# Changing a minibinder against a Chitinophagaceae response regulator

The target is a response regulator from Chitinophagaceae, possibly a single domain of it.

Target sequence: MLKYKKIVLVDDDADDRQIFDEILREIDPEAEVVNAENGLEMVAMLDKMPDDQLPDMIILDQNMPKMTGKESLVFLKESPRYKSISTIVYSTYQVKDFYQECLELGAQDVVAKPDTIQAYREMIEQFLVAH

Starting binder sequence: QLVEVDIIKTKDFNLVYVSSKYSSYLLILYHSGPKRTLLINGKKIEVESDEEAEEIVKKVIEEIEKEVEEKEEEEEQ

A model of the two together, with the target as the first chain:
């Protein structure tokens, strides 16, 4: 069972989005998963949602065109409407300053972006599944 | 186009994303209250009017355009 009822995944890679969706559906077919391809699309999407339809969790890929994960995180955490939404950032490049900066900006967690289906499953089990 | 400007206007804020292959700026103008807050890459600046905010955005665009010109000239040398 997922901890969250509605998850927004922001990632420009269609293969990554498909892997994520498949694993989440296996774990909790009732959870709502919505995708955005970049930070600008995320902003437009959230603006159209009523308050009671906002996600419980937003997952940000750092490496996106048009508003990176870190830039998206700044937007979310400076916005009164969105700052309480739990947010995780994942990145293929792991620089110590990047992780600390995102945590200081208010990310719940910052993780290495998975590179295999099993690594995606492990990340999802660790951060998104209720224990 | 060496510099891109993306704009999202809503009831609560206007977002301007200015980018090139060298750098980017995220600018957010919140509409609430008699004083407006402009965020530029997470830094808060109070502005007195929409005209002041627009002038700052214009200067940011000009700065990125100048950066592109300078860096493109360096690559040609």
């Amino acid at each position: 069972m997922l901890k969250y009822k509605k998850i927004v995944l922001v990632d420009d890679d269609a293969d990554d989005r498909q892997i994520f969706d498949e694993i989440l559906r296996e774990i909790d077919p009732e959870a709502e998963v919505v995708n955005a391809e970049n930070g600008l699309e995320m902003v437009a999407m959230l603006d159209k949602m009523p308050d009671d339809q906002l996600p419980d969790m937003i997952i940000l890929d750092q490496n996106m065109p048009k508003m990176t994960g870190k830039e998206s995180l700044v937007f979310l955490k400076e916005s009164p409407r969105y700052k309480s939404i739990s947010t995780i950032v994942y990145s293929t490049y792991q620089v110590k300053d990047f992780y600390q900066e995102c945590l200081e900006l208010g990310a719940q967690d910052v993780v290495a972006k998975p590179d295999t289906i099993q690594a995606y499953r492990e990340m999802i089990e660790q951060f998104l599944v209720a224990h | 186009q060496l510099v891109e400007v993306d704009i999202i206007k809503t009831k609560d804020f206007n977002l301007v994303y200015v980018s090139s292959k060298y750098s980017s700026y995220l600018l957010i103008l919140y509409h609430s209250g008699p004083k407006r807050t402009l965020l530029i890459n997470g830094k808060k600046i109070e502005v007195e009017s929409d005209e002041e905010a627009e002038e700052i955005v214009k200067k940011v665009i000009e700065e990125i355009e100048k950066e592109v010109e300078e860096k493109e000239e360096e690559e040609e040398q």

All structures and binding effects here are computed, and confirming them would take experiments.

## 1. F13→L/L15→T

Binder residues F13 and L15, on the second strand, both rest against target V43 and F75. With F13→L/L15→T, binding is expected to fall far below that of the starting design, which remains the incumbent. The variant has no reliable bound arrangement. Shrinking both side chains and making one polar probably removes too much hydrophobic surface.

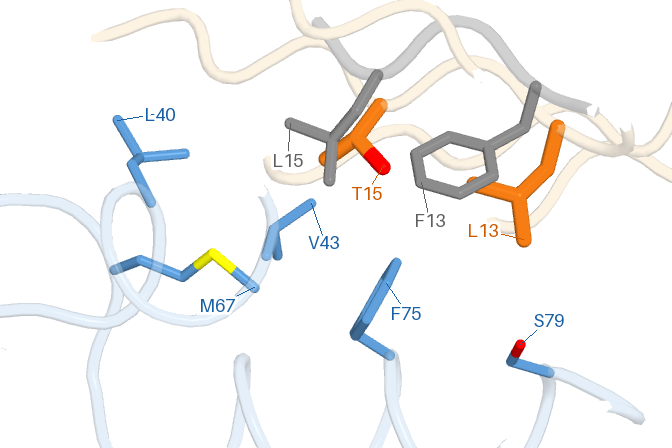
F13→L and L15→T near target V43 and F75, with old side chains gray, new ones orange and target residues blue. Only one of the repeated predictions is pictured each time, with dashes for its possible hydrogen bonds; only those that persist from model to model count as bonds in the text.

## 2. E4→D/I8→N

On the binder's first strand, E4 forms a salt bridge with target K66, and I8 lies against target L40 and V43. E4→D/I8→N weakens the predicted interaction and is dropped. D4 has no lasting contact, N8 only grazes target L40, V43 and A44, and binder Y17 loses its hydrogen bond to the target M67 backbone. Aspartate may be too short for the bridge, and asparagine too polar for this patch.

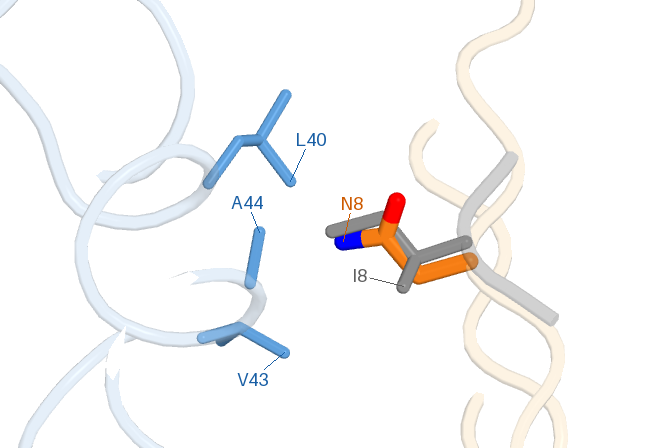
I8→N beside target L40, V43 and A44.

## 3. L26→K/L39→K

Binder L26, on the third strand, contacts target M67 and E71, while L39, on the fourth, meets target E78. If tested, L26→K/L39→K should come out far behind the incumbent, so both leucines stay. The variant cannot be placed on the target with confidence. Lysines near glutamates look attractive on paper, but losing the leucines' packing may outweigh any charge pairing.

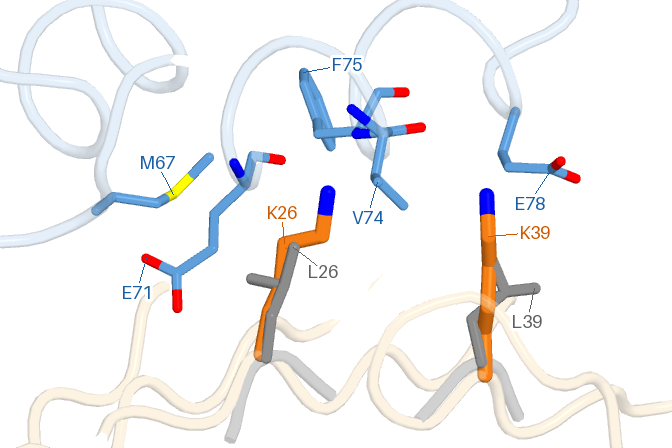
L26→K and L39→K overlaid on the earlier design's pose, near target M67, E71 and E78.

## 4. V18→I/R36→G

Neither binder V18, on the second strand, nor R36, in a loop, has a consistent target contact. V18→I/R36→G is predicted to be roughly neutral and is not kept. The replacements also stay clear of the target, which probably explains the tolerance.

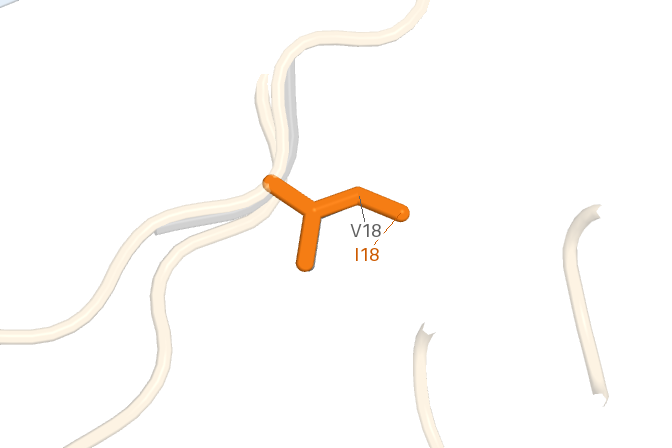
V18→I, with no target residue near enough to show.

## 5. D6→W/F13→S

Binder D6, on the first strand, touches target L40 and pairs with K66, while binder F13 covers target V43 and F75. In the prediction, D6→W/F13→S looks like a worse binder than the incumbent and is dropped.

W6 leans on target K66 without a salt bridge, and S13 hardly reaches target F75. Binder I8 and Y17 lose target V43 and M67, respectively. Binder K11 gains hydrogen bonds and a salt bridge to target D47, but these apparently cannot make up for the losses.

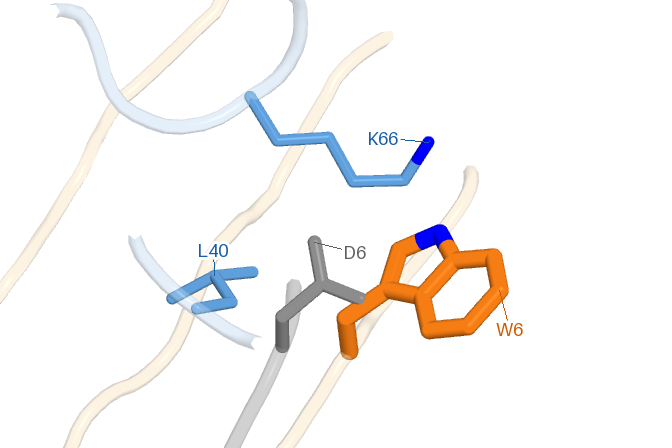
D6→W beside target L40 and K66.

## 6. D6→N/L15→Y

Binder D6 contacts target L40 and K66, and binder L15 sits on target V43 and F75. With D6→N/L15→Y, binding is expected to decrease sharply, so the incumbent stands. No trustworthy complex emerges. Asparagine removes the charge facing K66, and tyrosine may be too bulky or polar for the leucine's place, so either could be responsible.

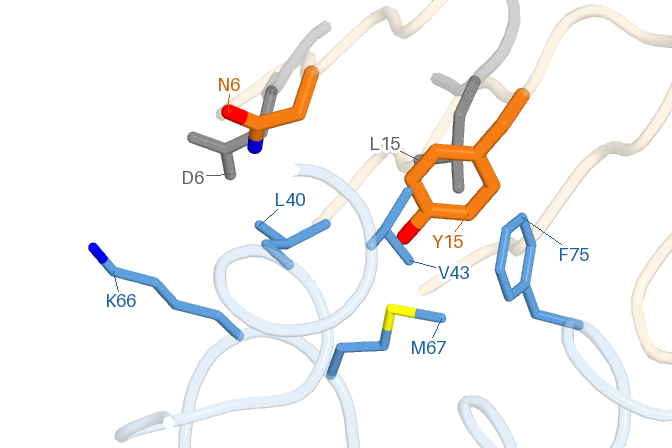
D6→N and L15→Y near target L40, V43, K66 and F75.

## 7. Y17→L/K44→R

Binder Y17, on the second strand, lies against target K66, M67 and E71, hydrogen bonding to E71 and the M67 backbone. Binder K44, on the fifth strand, forms a salt bridge with target E78. Y17→L/K44→R weakens the modelled interaction and is not kept.

R44 preserves the bridge, but L17 touches only target K66. The lost ring and hydroxyl are the likelier cause, although the changes are not tested separately.

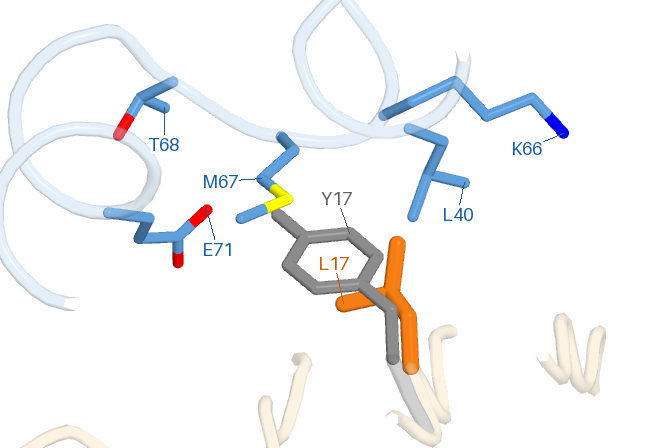
Y17→L near target K66, M67 and E71.

## 8. F13→Y/L26→I

Binder F13 contacts target V43 and F75, and binder L26 contacts target M67 and E71. F13→Y/L26→I is predicted to finish behind the incumbent and is set aside. Both replacements keep the same partners, so the contacts do not explain the decline. The added hydroxyl or altered branching might fit less comfortably.

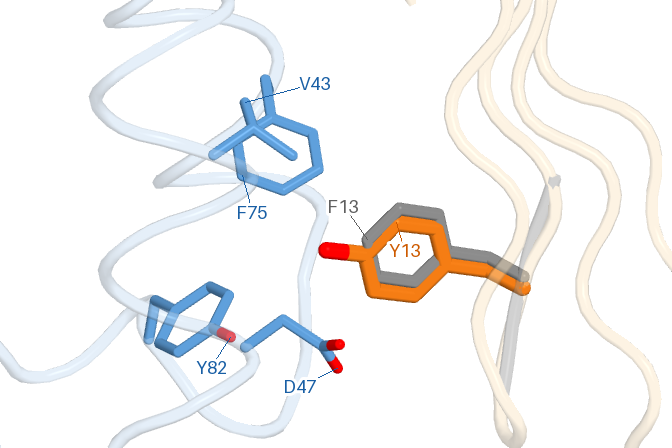
F13→Y among target V43, D47, F75 and Y82.

## 9. Y17→M/K44→Y

Binder Y17 spans target K66, M67 and E71, while binder K44 pairs with target E78. The prediction for Y17→M/K44→Y is a much worse binder, leaving the incumbent in place.

M17 touches target L40 and K66 but makes neither of tyrosine's hydrogen bonds. Y44 lies against target E78 and hydrogen bonds to it, and binder D6 loses its bridge to target K66. Giving up two salt bridges on top of those hydrogen bonds plausibly explains the size of the drop.

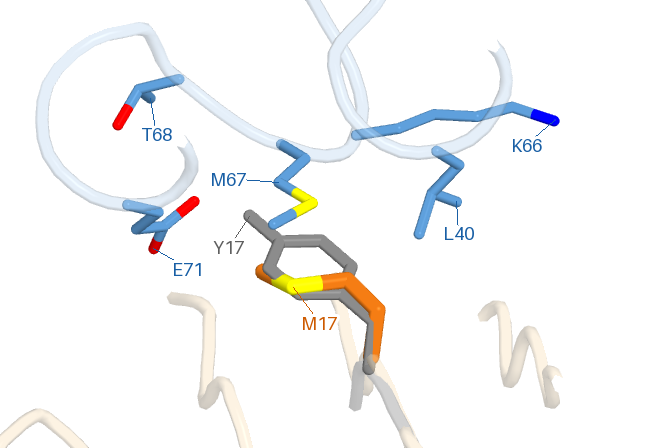
Y17→M near target L40, K66, M67 and E71.

## 10. Y30→F/I40→V

Binder Y30, on the third strand, hydrogen bonds to target S79, while I40, on the fourth, has no regular target partner. Y30→F/I40→V looks like a better binder in the prediction and becomes the incumbent.

F30 settles against target F75, E78 and S79, and V40 stays off the interface. Binder L15, L39 and K44 gain packing with target L40, V74 and E78, respectively, although binder D6 and I8 lose target L40 and binder L15 loses target F75. Removing the hydroxyl may let the ring sit more snugly, but an indirect contribution from V40 is possible.

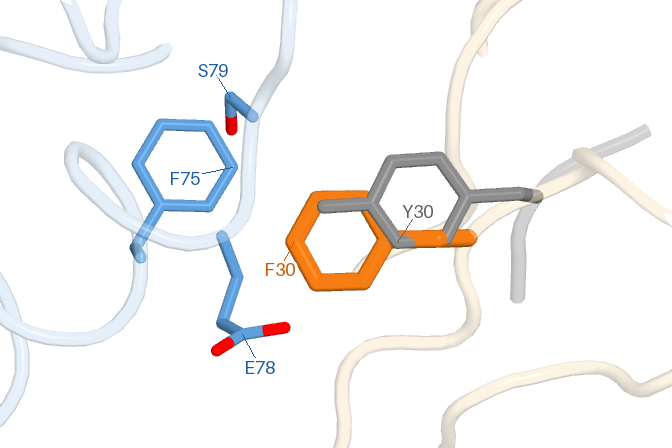
Y30→F beside target F75, E78 and S79.

## 11. F30→L/L39→Y

Binder F30 now covers target F75, E78 and S79, and binder L39 meets target V74 and E78. With F30→L/L39→Y, binding is expected to decrease, and neither change is kept.

L30 retains only target E78, and Y39 only target V74. Binder K44 loses its hold on E78, and binder loop residue T10 leaves target D47. New contacts elsewhere with target M67 and P80 seem too little to offset the missing ring and salt bridge.

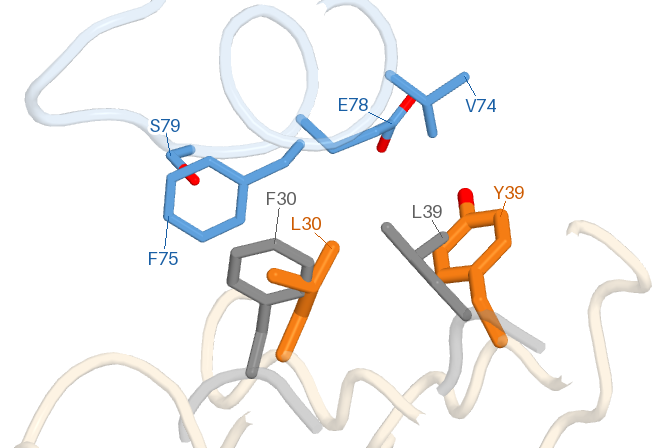
F30→L and L39→Y near target V74, F75, E78 and S79.

## 12. F13→N/L26→F

Binder F13 spans target V43 and F75, while binder L26 lies over target M67 and E71. F13→N/L26→F greatly weakens the computed interaction and is discarded. N13 keeps only target F75, and F26 only target E71. Binder I8 also loses target V43, so poorer coverage of that valine is a likely contributor.

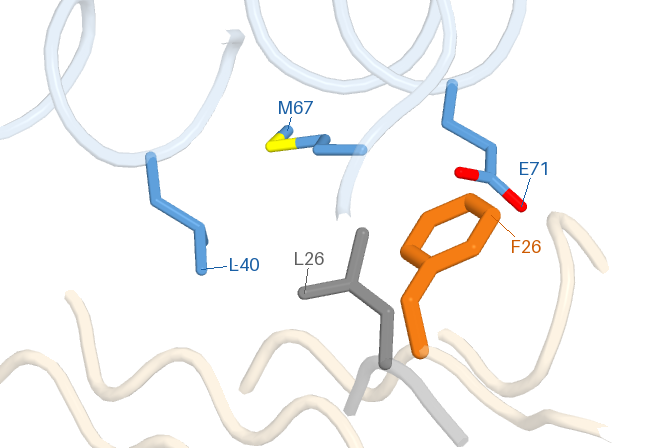
L26→F near target L40, M67 and E71.

## 13. D6→N/F13→I

Binder D6 pairs with target K66, and binder F13 rests on target V43 and F75. If tested, D6→N/F13→I should trail the incumbent by a wide margin, so it is dropped. N6 only brushes target L40 and K66, and I13 reaches target F75 alone. Binder I8 trades target V43 for L40. The lost charge pair and the loosened grip on V43 may both matter.

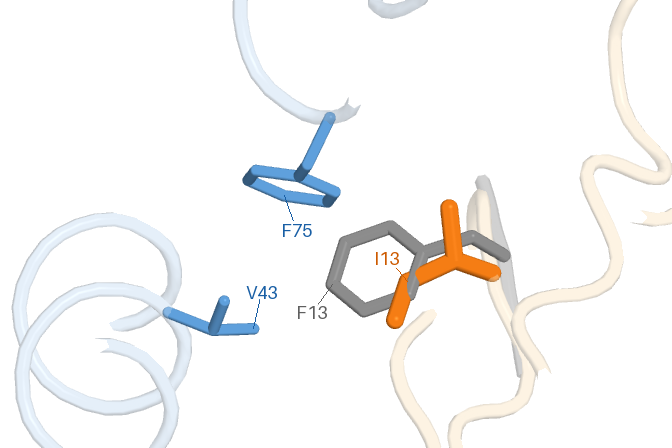
F13→I beside target V43 and F75.

## 14. D6→E/F30→Y

Binder D6 bridges to target K66, and binder F30 contacts target F75, E78 and S79. D6→E/F30→Y is predicted to be a worse binder and is not adopted.

E6 keeps the bridge, while Y30 keeps all three partners and adds a hydrogen bond to the target F75 backbone. The contacts therefore offer no clear explanation. Partly burying a hydroxyl or ordering a longer acid could each carry a cost.

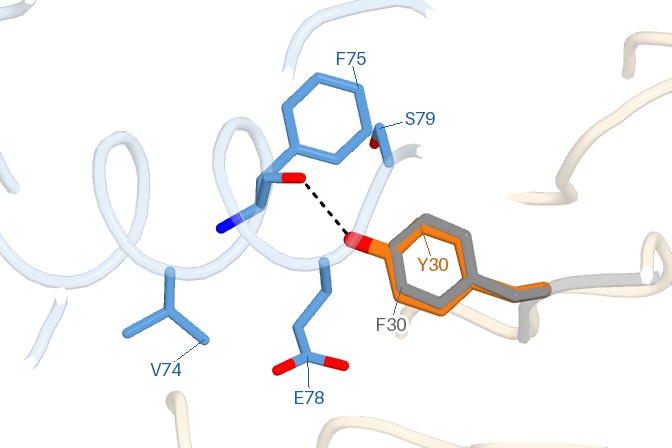
F30→Y near target F75, E78 and S79.

## 15. I28→L/G42→N

Binder I28, on the third strand, touches target F75, and binder loop residue G42 skims target E71 and V74. As modelled, I28→L/G42→N looks neither better nor worse, and the incumbent stays. L28 still meets F75, and N42 only grazes V74. Contacts gained and lost elsewhere appear to balance.

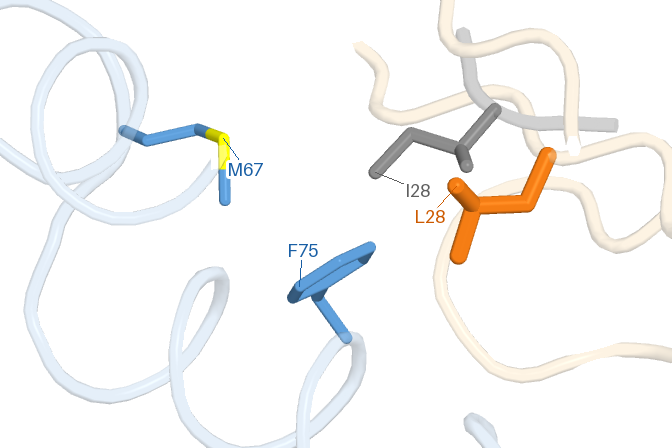
I28→L near target M67 and F75.

## 16. I8→V/L39→K

Binder I8 sits on target V43, and binder L39 on target V74 and E78. With I8→V/L39→K, binding is expected to fall steeply, so both changes are rejected.

V8 scarcely reaches target L40 and V43, and K39 touches target E78 without forming a salt bridge. The binder shifts position, and its F30 loses target F75. Trimming nonpolar contact at two separate places may be what unsettles it.

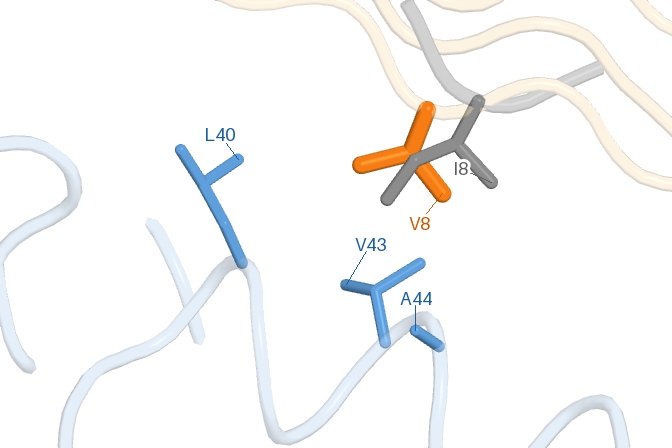
I8→V beside target L40, V43 and A44.

## 17. L26→D/L39→V

Binder L26 contacts target M67 and E71, and binder L39 contacts target V74 and E78. L26→D/L39→V strengthens the predicted interaction and becomes the incumbent.

D26 keeps both partners despite bringing a negative charge close to E71, and V39 makes only glancing contact with V74 and E78. Neither observation explains a gain. Elsewhere, binder D6 regains target L40, and binder I8 adds target L40 and A44. The smaller side chains may let the first strand seat more closely, though neither can be credited alone.

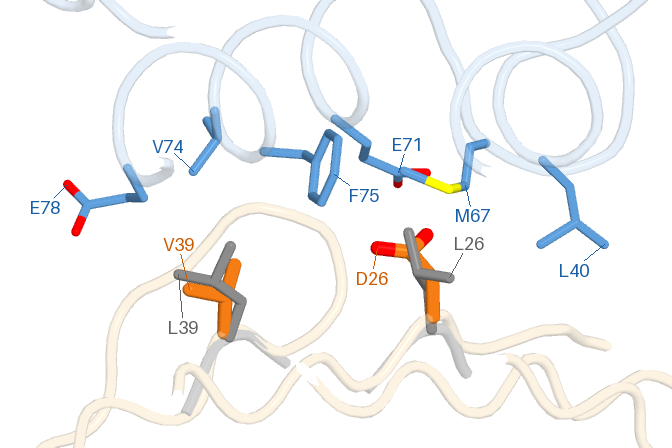
L26→D and L39→V near target M67, E71, V74 and E78.

## 18. L2→K/I28→V

Binder L2, in a loop, has no persistent target contact, while binder I28 meets target F75. L2→K/I28→V is predicted to come out about level with the incumbent and is not carried forward. K2 stays off the target, V28 still reaches F75, and binder L15 adds target M67. Position 28 seems to accept several aliphatic shapes.

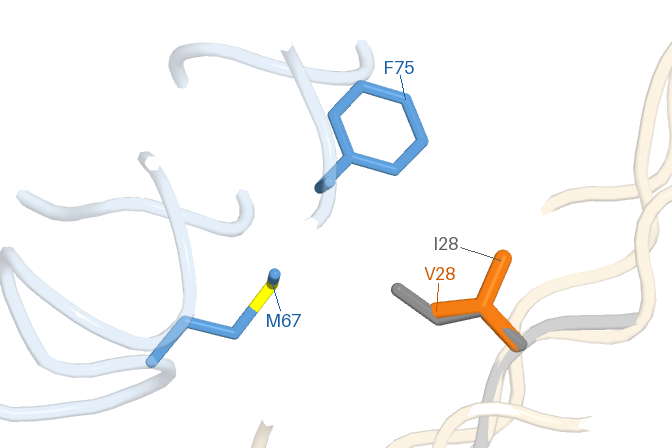
I28→V near target M67 and F75.

## 19. D26→L/I45→M

Binder D26 lies against target M67 and the similarly charged E71, while I45, on the binder's fifth strand, has no stable target contact. The prediction for D26→L/I45→M is a worse binder, so the incumbent holds.

L26 keeps the same partners without the like-charge pairing, and M45 stays off the interface, so the contacts leave the loss unexplained. Aspartate may suit this setting, or methionine may disturb the binder's own packing.

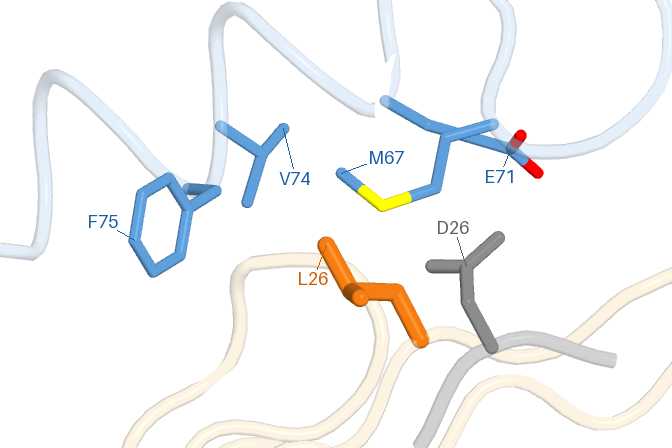
D26→L near target M67, E71, V74 and F75.

## The best design and what the target wants

The best overall is design 17, which carries L26→D/Y30→F/L39→V/I40→V. It is predicted to bind better than the starting design, with a confidently modelled interface.

Final binder sequence: QLVEVDIIKTKDFNLVYVSSKYSSYDLILFHSGPKRTLVVNGKKIEVESDEEAEEIVKKVIEEIEKEVEEKEEEEEQ

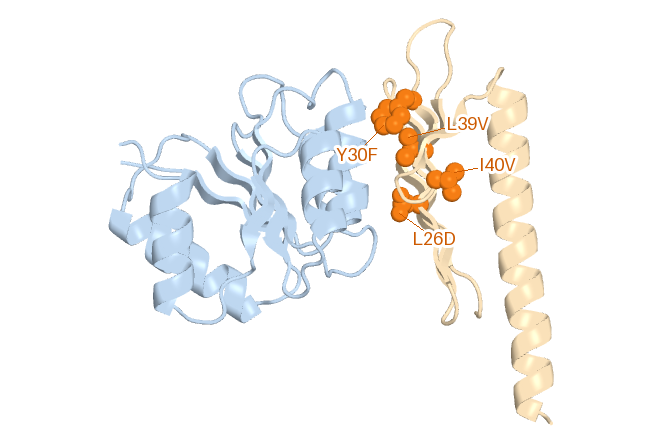
The final complex, with the target pale blue, the binder pale orange and side chains that differ from the start as orange spheres.

The predictions favor strands that lay nonpolar side chains over target L40, V43, A44 and F75. On the binder, that means isoleucine at 8, phenylalanine at 13 and leucine at 15, with isoleucine, leucine or valine at 28. Phenylalanine is favored at 30, where it covers target F75, E78 and S79.

Around that patch, they favor an acid at binder position 6 for target K66 and a positive charge at 44 for target E78. Binder Y17 ends up against target L40 and K66, and binder T10 against target D47. The pairing of binder D26 and V39 is also favored, for reasons that remain uncertain.

Designs fare worse in the predictions when they replace binder F13, L15 or Y17, shrink I8 or make it polar, remove the charge at 6, or put lysine at 26 or 39. Extra hydrogen bonds do not reliably help. Since every design combines two changes, these preferences at single positions remain inferences.